User: How does a small helical binder grip a site where exposed hydrophobic side chains sit among loop backbone, polar groups and charges? The target is a DUF5067 domain-containing protein from Furfurilactobacillus siliginis.

Target sequence: MTVALLVTVVILTGCGQQNNSSHQHKAVPKQTQPQSVTFTKQTLKTTQGTIKLGTPRLVASALPNRQQFLIPYTFHNTSKKQLVPDDTWTKYISATQAGQSLTTGSLSITGGNSDTDNDAINDSVSPVDAGQTKTVGAMYKVNPTAGPVTLIVKAHQKIIGKLPLPLPAN

Starting 71-residue minibinder: DDDDDEERYARLRRHAEEYIEFVRRNRDDPRYRDVDLEYLEQFRDVPPSSKLQRNFNTFVRLNGGDLAFLD

This is the structural model for those sequences.
């Protein structure tokens, strides 16, 4: 039942220069799963790993008046090989603020980040063994007065989730 | 001892200089257009530690650098 609905939606995405959008004469039902990637309740499940979002925080940068938005997450490797959490994060997740894409933040040079935050970011680019789970983080440069950070979750070139994250007071 | 620290100084400085030059040569590529060169240049003059070397390597990895020339 769900397979037929998905086939119709996917075929129609010709983006409307042709308003007779579904008229490829290929109405053969498909048996395959429509997608293997889901984003619900702050949890991204992919074919290789599961990301569960934690509570974001603002952290200091070594540069004055620059703040970083750190998003902790757990990464569970559901595959049979070593995976790097940040490879999965960047494949599916991007961040915006006030309609502008955010760029990767950076750890303090002078040690101003907590050991927990420093380790979370460093561990995000380290391998996680098959079947294991690691708490790691992603970090973005942020304008502390420009409003919430929105995560955009995309799979197969489609947005499957948007999650506004408020800037915390601390 | 001090000789190990001097080798760490040379390695971090060399890695930072190589990555800065790579980013400058490739500034027209969208992958490297926004890499924070001001931040990177601070690694050239800061006394190194194993933590600082790891933080540098993480920065390169997060910004799409080629880790092969860092090791």

Advisor: It has to cover the greasy patches while finding partners for the polar groups it buries. Every structure and outcome here is computed, with nothing measured in a lab.

User: The first trial is Y39R. The binder's Tyr39, in helix 2, packs against target Ser106 and Ile109 and hydrogen-bonds to the Leu107 backbone. Would you expect a looser hold?

Advisor: Yes, the predicted hold is far looser, with no reliable pose. A long cation may sit badly near target Arg66.

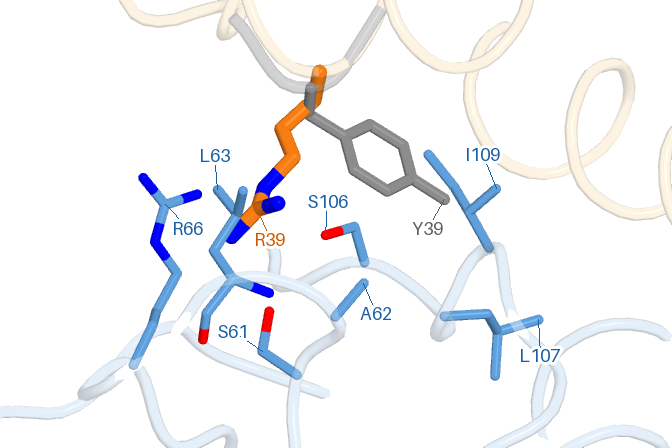
Y39R overlaid on the earlier pose near target Arg66, Ser106, Leu107 and Ile109, with the old side chain gray, the new one orange and target residues blue. The close-ups each come from a single predicted structure, whose polar contacts are dashed; some don't hold up in repeat predictions, and the text doesn't count them.

User: Next come Y39H, F43L and K51L. Besides Tyr39, these replace Phe43, which rests on target Ile109, and Lys51, which pairs with target Asp115 and touches Asn118. True or false: predicted affinity rises.

Advisor: False; it falls. His39 hydrogen-bonds to target Ser108 and the Ile109 backbone, but Leu43 only grazes the target and Leu51 cannot form the salt bridge. Either loss could contribute.

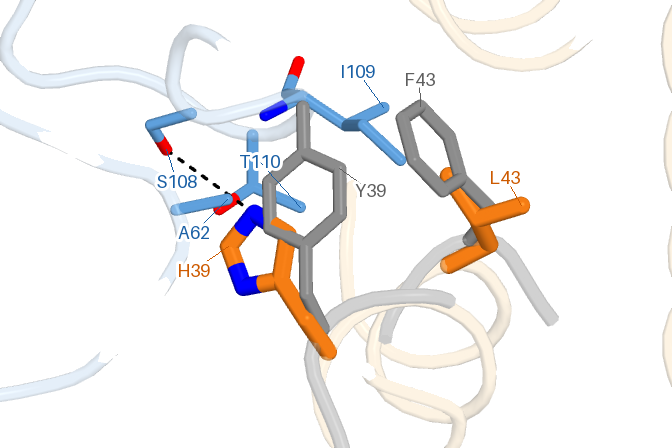
Y39H and F43L by target Ser108, Ile109 and Thr110, with the old binder overlaid on the new pose.

User: Does F43R alone, replacing the ring against target Ile109, undermine the working design?

Advisor: Yes, predicted binding weakens and the placement becomes uncertain. A charged group is probably poor cover for isoleucine.

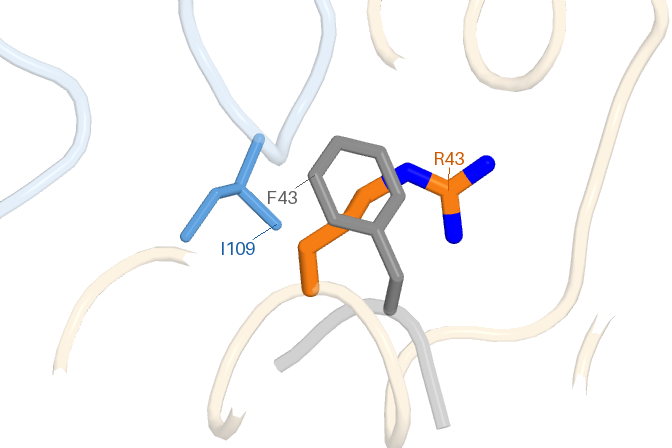
F43R beside target Ile109.

User: K51M and R61E alter helix 3, where Lys51 pairs with target Asp115 and Arg61 with target Asp87. Would the hold loosen?

Advisor: Yes, sharply in the prediction, and no convincing pose emerges. Both salt bridges become impossible, and Glu61 may be repelled by the target's aspartates.

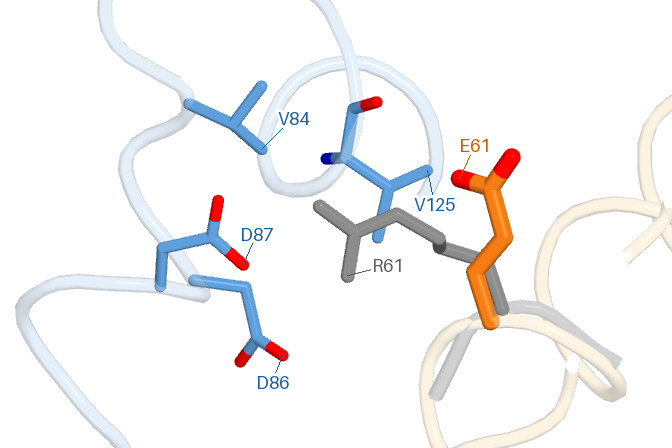
R61E overlaid on the earlier pose near target Asp86, Asp87 and Val125.

User: Y39N replaces the tyrosine lying against target Ser106, Leu107 and Ile109. True or false: affinity gets a boost.

Advisor: True, predicted affinity goes up, and this becomes the working design. The pose shifts, and Asn39 hydrogen-bonds to target Ser106 and the backbones of Leu107 and Ile109. A short amide can both donate and accept hydrogen bonds, which probably suits this loop.

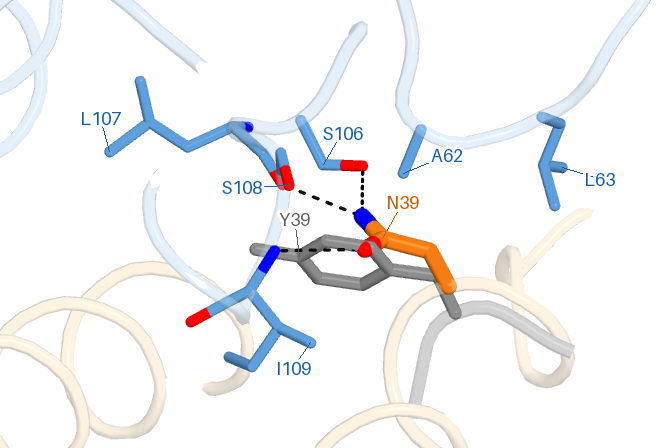
Y39N by target Ser106, Leu107 and Ile109, with the old binder overlaid on the new pose.

User: N39D and R61Y replace that loop-bonding amide and the arginine paired with target Asp87. Do they undermine the design?

Advisor: Yes, modelled binding is weaker. The pose shifts again, and Asp39 pairs with target Arg66 and Lys141 but loses the backbone bonds. Tyr61 keeps a hydrogen bond to Asp87. The new salt bridges apparently fail to repay the losses.

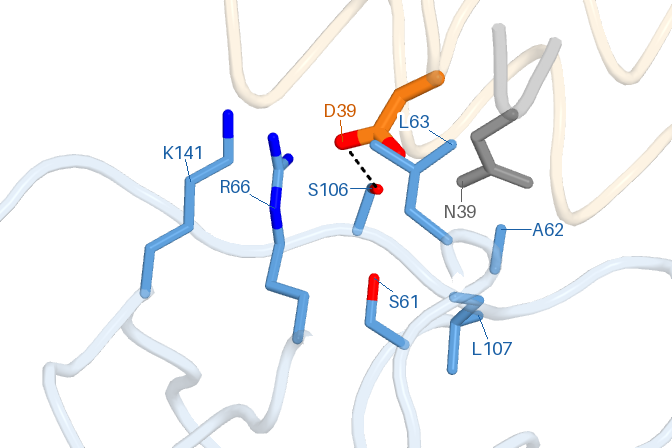
N39D near target Arg66, Ser106 and Lys141.

User: Consider L52A, F56E and F59Y in helix 3. Leu52 contacts target Ile109, Phe56 skims it, and Phe59 rests on target Ser106. Would you expect a looser hold?

Advisor: Yes, far looser by prediction, with no dependable pose. Trimming hydrophobic bulk and adding polar groups may disrupt the interface or the binder's own core.

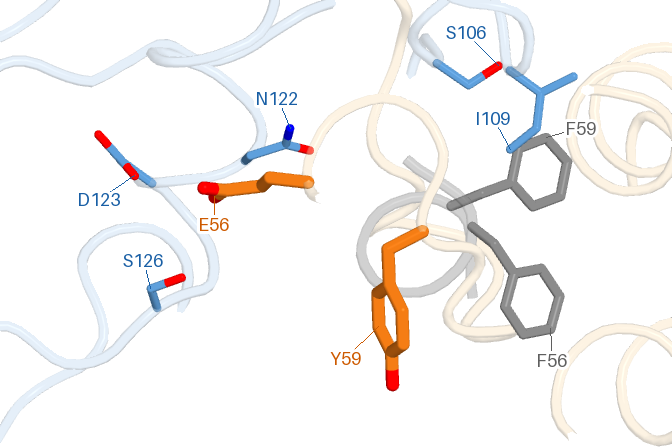
F59Y and F56E overlaid on the earlier pose near target Ser106 and Ile109.

User: D36F and N39T replace a loop aspartate paired with target Arg66 and the asparagine bonded to the target's backbone. True or false: affinity improves.

Advisor: False; predicted affinity drops steeply, and the complex is poorly defined. Phenylalanine cannot form a salt bridge, and threonine probably cannot reproduce the amide's bonds.

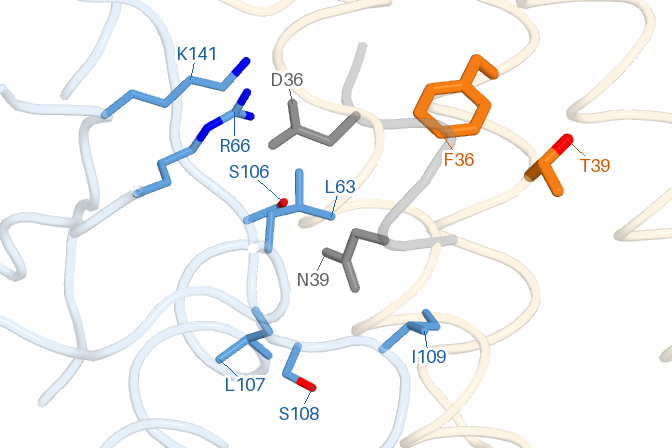
N39T and D36F overlaid on the earlier pose near target Arg66, Leu107 and Ile109.

User: Now L40M, F43W and N55S. Leu40 contacts target Ile109, Phe43 brushes it, and Asn55 hydrogen-bonds to its backbone and to target Asn118 and Asn122. Is the design undermined?

Advisor: Yes, severely in the model, which finds no trustworthy pose. Serine may be too short for those bonds, though this trial cannot separate the changes.

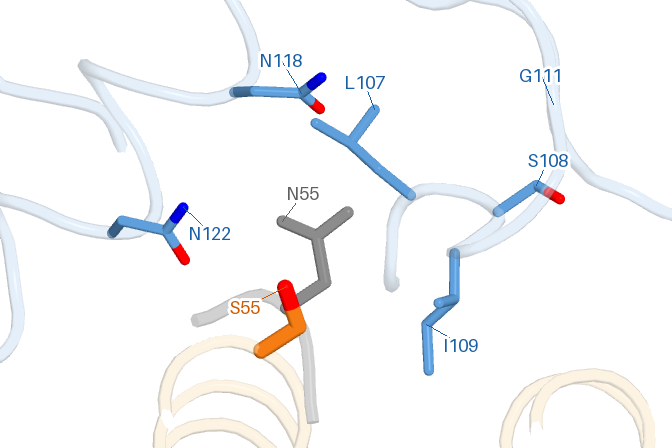
N55S among target Ile109, Asn118 and Asn122.

User: E18Q in helix 1 and G64I in helix 3 change residues with no steady target contact. Would the hold loosen?

Advisor: No, the predicted hold tightens, and both are carried forward. Neither new residue makes steady contact, although binder Asp36 gains a hydrogen bond to target Ser106 and Phe56 settles against target Ile109. Any effect is presumably indirect.

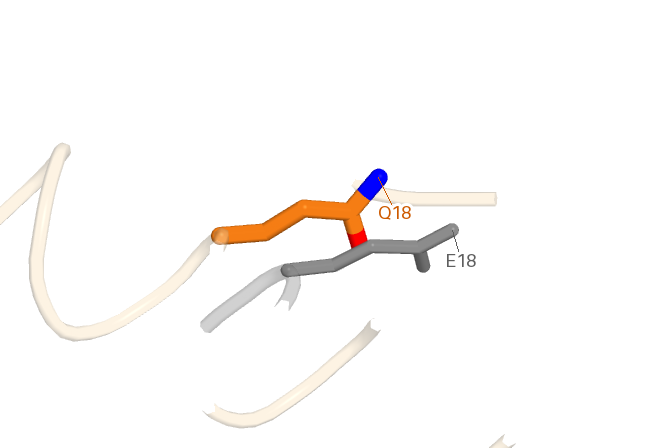
E18Q, with no target residue close enough to draw.

User: Next are E38F, R54D and R61G. Glu38 touches target Leu63, while Arg54 and Arg61 pair with target Asp123 and Asp87. True or false: affinity increases.

Advisor: False; computed affinity falls a long way, without a credible pose. Asp54 would face a like charge, and glycine both removes a salt bridge and may weaken the helix.

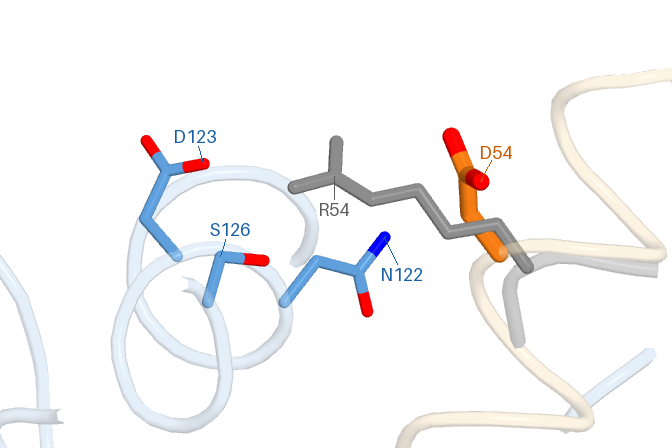
R54D near target Asn122, Asp123 and Ser126.

User: What about E38S, L52S and A68S? Glu38 lies against target Leu63, Leu52 against target Ile109 and Thr110, and Ala68 has no steady partner. Do they undermine the design?

Advisor: Yes, predicted binding is much weaker. Ser38 hardly reaches Leu63, Ser52 loses steady contact, and binder Asp36 lets go of target Ser106 and Lys141. Shorter side chains may leave gaps, but no single change can be blamed.

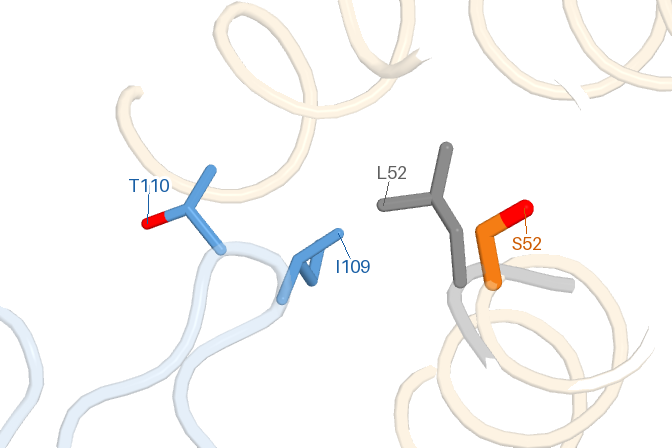
L52S beside target Ile109 and Thr110.

User: D3E, N39Y and N55Y alter a residue away from the interface and both asparagines bonded to the target's Ile109 backbone. Would you expect the hold to loosen?

Advisor: Yes, the modelled hold loosens greatly. Glu3 stays clear of the target, and both tyrosines pack against it without the asparagines' hydrogen bonds. Bulk seems a poor substitute for those bonds.

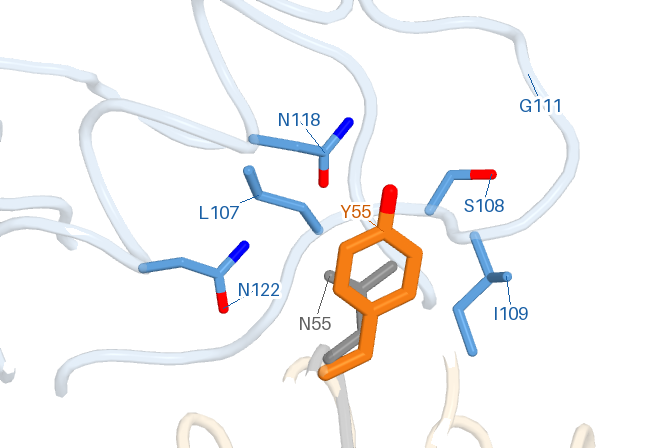
N55Y near target Ile109, Asn118 and Asn122.

User: A10R, H15Q and L52S change two helix 1 residues without steady contacts and the leucine on target Ile109 and Thr110. True or false: affinity rises.

Advisor: True, predicted affinity rises, and all three join the working design. Ser52 still touches Ile109, while Arg10 and Gln15 have no steady partners. The contacts do not explain the gain, but leucine is evidently dispensable here.

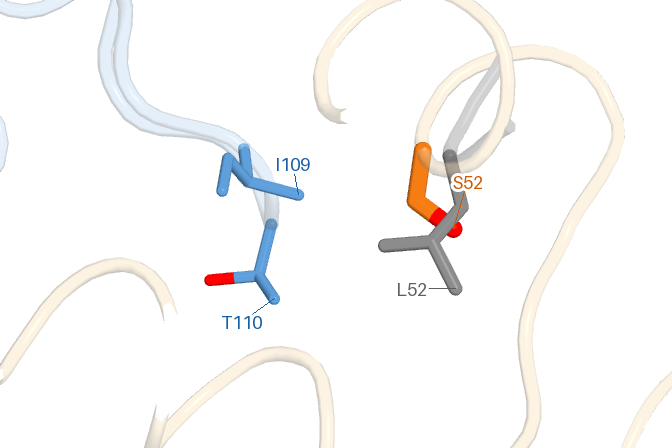
L52S next to target Ile109 and Thr110.

User: Does N55S alone undermine the design? Asn55 hydrogen-bonds to the target's Ser108 and Ile109 backbones and to Asn118 and Asn122.

Advisor: Yes, the predicted loss is large. Ser55 makes only glancing contact, and binder Asn39 loses Ile109 too. The amide's reach probably lets it tie the target's loop and helix together.

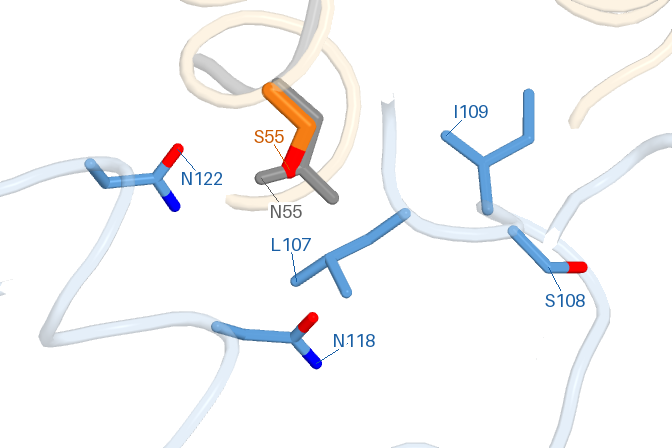
N55S between target Ser108, Ile109, Asn118 and Asn122.

User: Take R54L and L62M. Arg54 pairs with target Asp123 and bonds to Ser126, while Leu62 lies on target Asp86 and Val125. Would the hold loosen?

Advisor: No, the predicted hold is about the same, so the working design stays. Leu54 keeps only its packing against target Asn122, and Met62 touches target Thr104, Ile121 and Val125. Either the salt bridge matters little or methionine compensates.

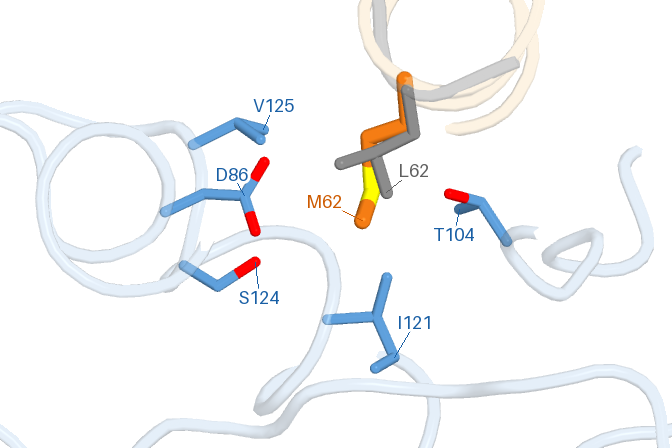
L62M near target Thr104, Ile121 and Val125.

User: E38N shortens the side chain resting on target Leu63. True or false: affinity gets a boost.

Advisor: False; predicted affinity drops sharply. Asn38 scarcely meets Leu63, binder Asp34 loses target Thr103 and Lys141, and Asp36 loses Ser106. Glutamate's length or charge may steady this edge, which would also fit the E38S trial.

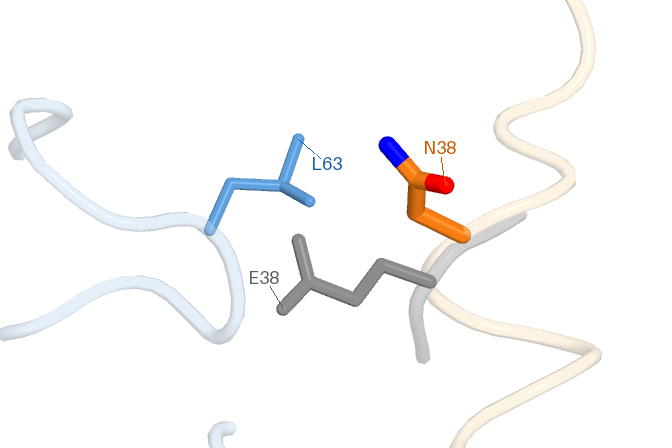
E38N beside target Leu63.

User: N39S and F56L replace the amide bonded to the target's Leu107 and Ile109 backbones and a ring against Ile109. Do they undermine the design?

Advisor: Yes, heavily in the prediction, leaving no well-defined pose. Lost hydrogen bonds, thinner packing or both could be responsible.

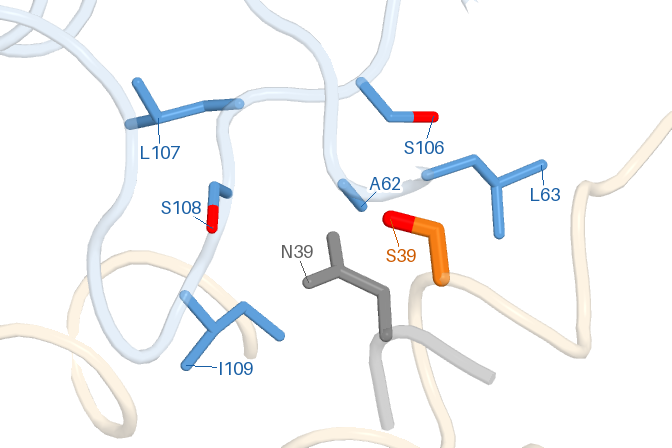
N39S overlaid on the earlier pose near target Leu107 and Ile109.

User: Which design is best overall, and what does this target want?

Advisor: The best carries A10R, H15Q, E18Q, Y39N, L52S and G64I. It is predicted to bind far better than the start, with a confidently modelled interface.

Final sequence: DDDDDEERYRRLRRQAEQYIEFVRRNRDDPRYRDVDLENLEQFRDVPPSSKSQRNFNTFVRLNIGDLAFLD

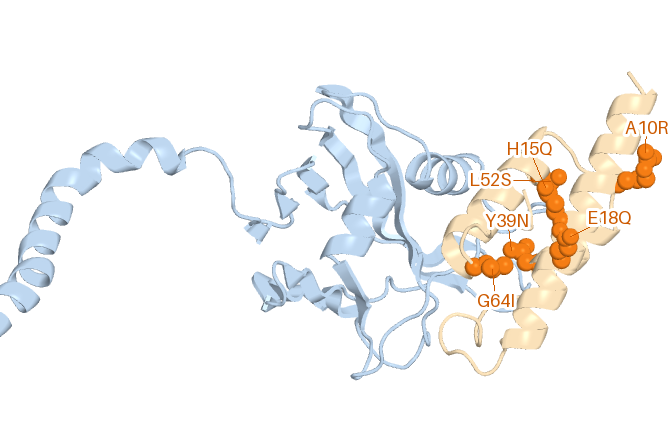
The final complex, with the target pale blue, the binder pale orange and side chains that differ from the start as orange spheres.

The predictions favor asparagines at binder positions 39 and 55, bonding to the backbone of the target's Leu107 to Ile109 loop, with Asn55 also reaching Asn118 and Asn122. They favor Glu38 against target Leu63 and Phe43 against target Ile109. Binder Phe56 and Phe59 also cover Ile109, while Thr58 and Leu62 meet target Val125.

Around these, the favored design pairs binder Asp36 with target Lys141, Lys51 with Asp115 and Arg61 with Asp87, though none of those charges is tested alone. Positions 52, 54 and 62 look more tolerant.

The clearest things to avoid, by prediction, are arginine at 39 or 43, serine at 55 and asparagine at 38. Acidic residues facing the target's aspartates also look unfavorable, on the weaker evidence of combined changes.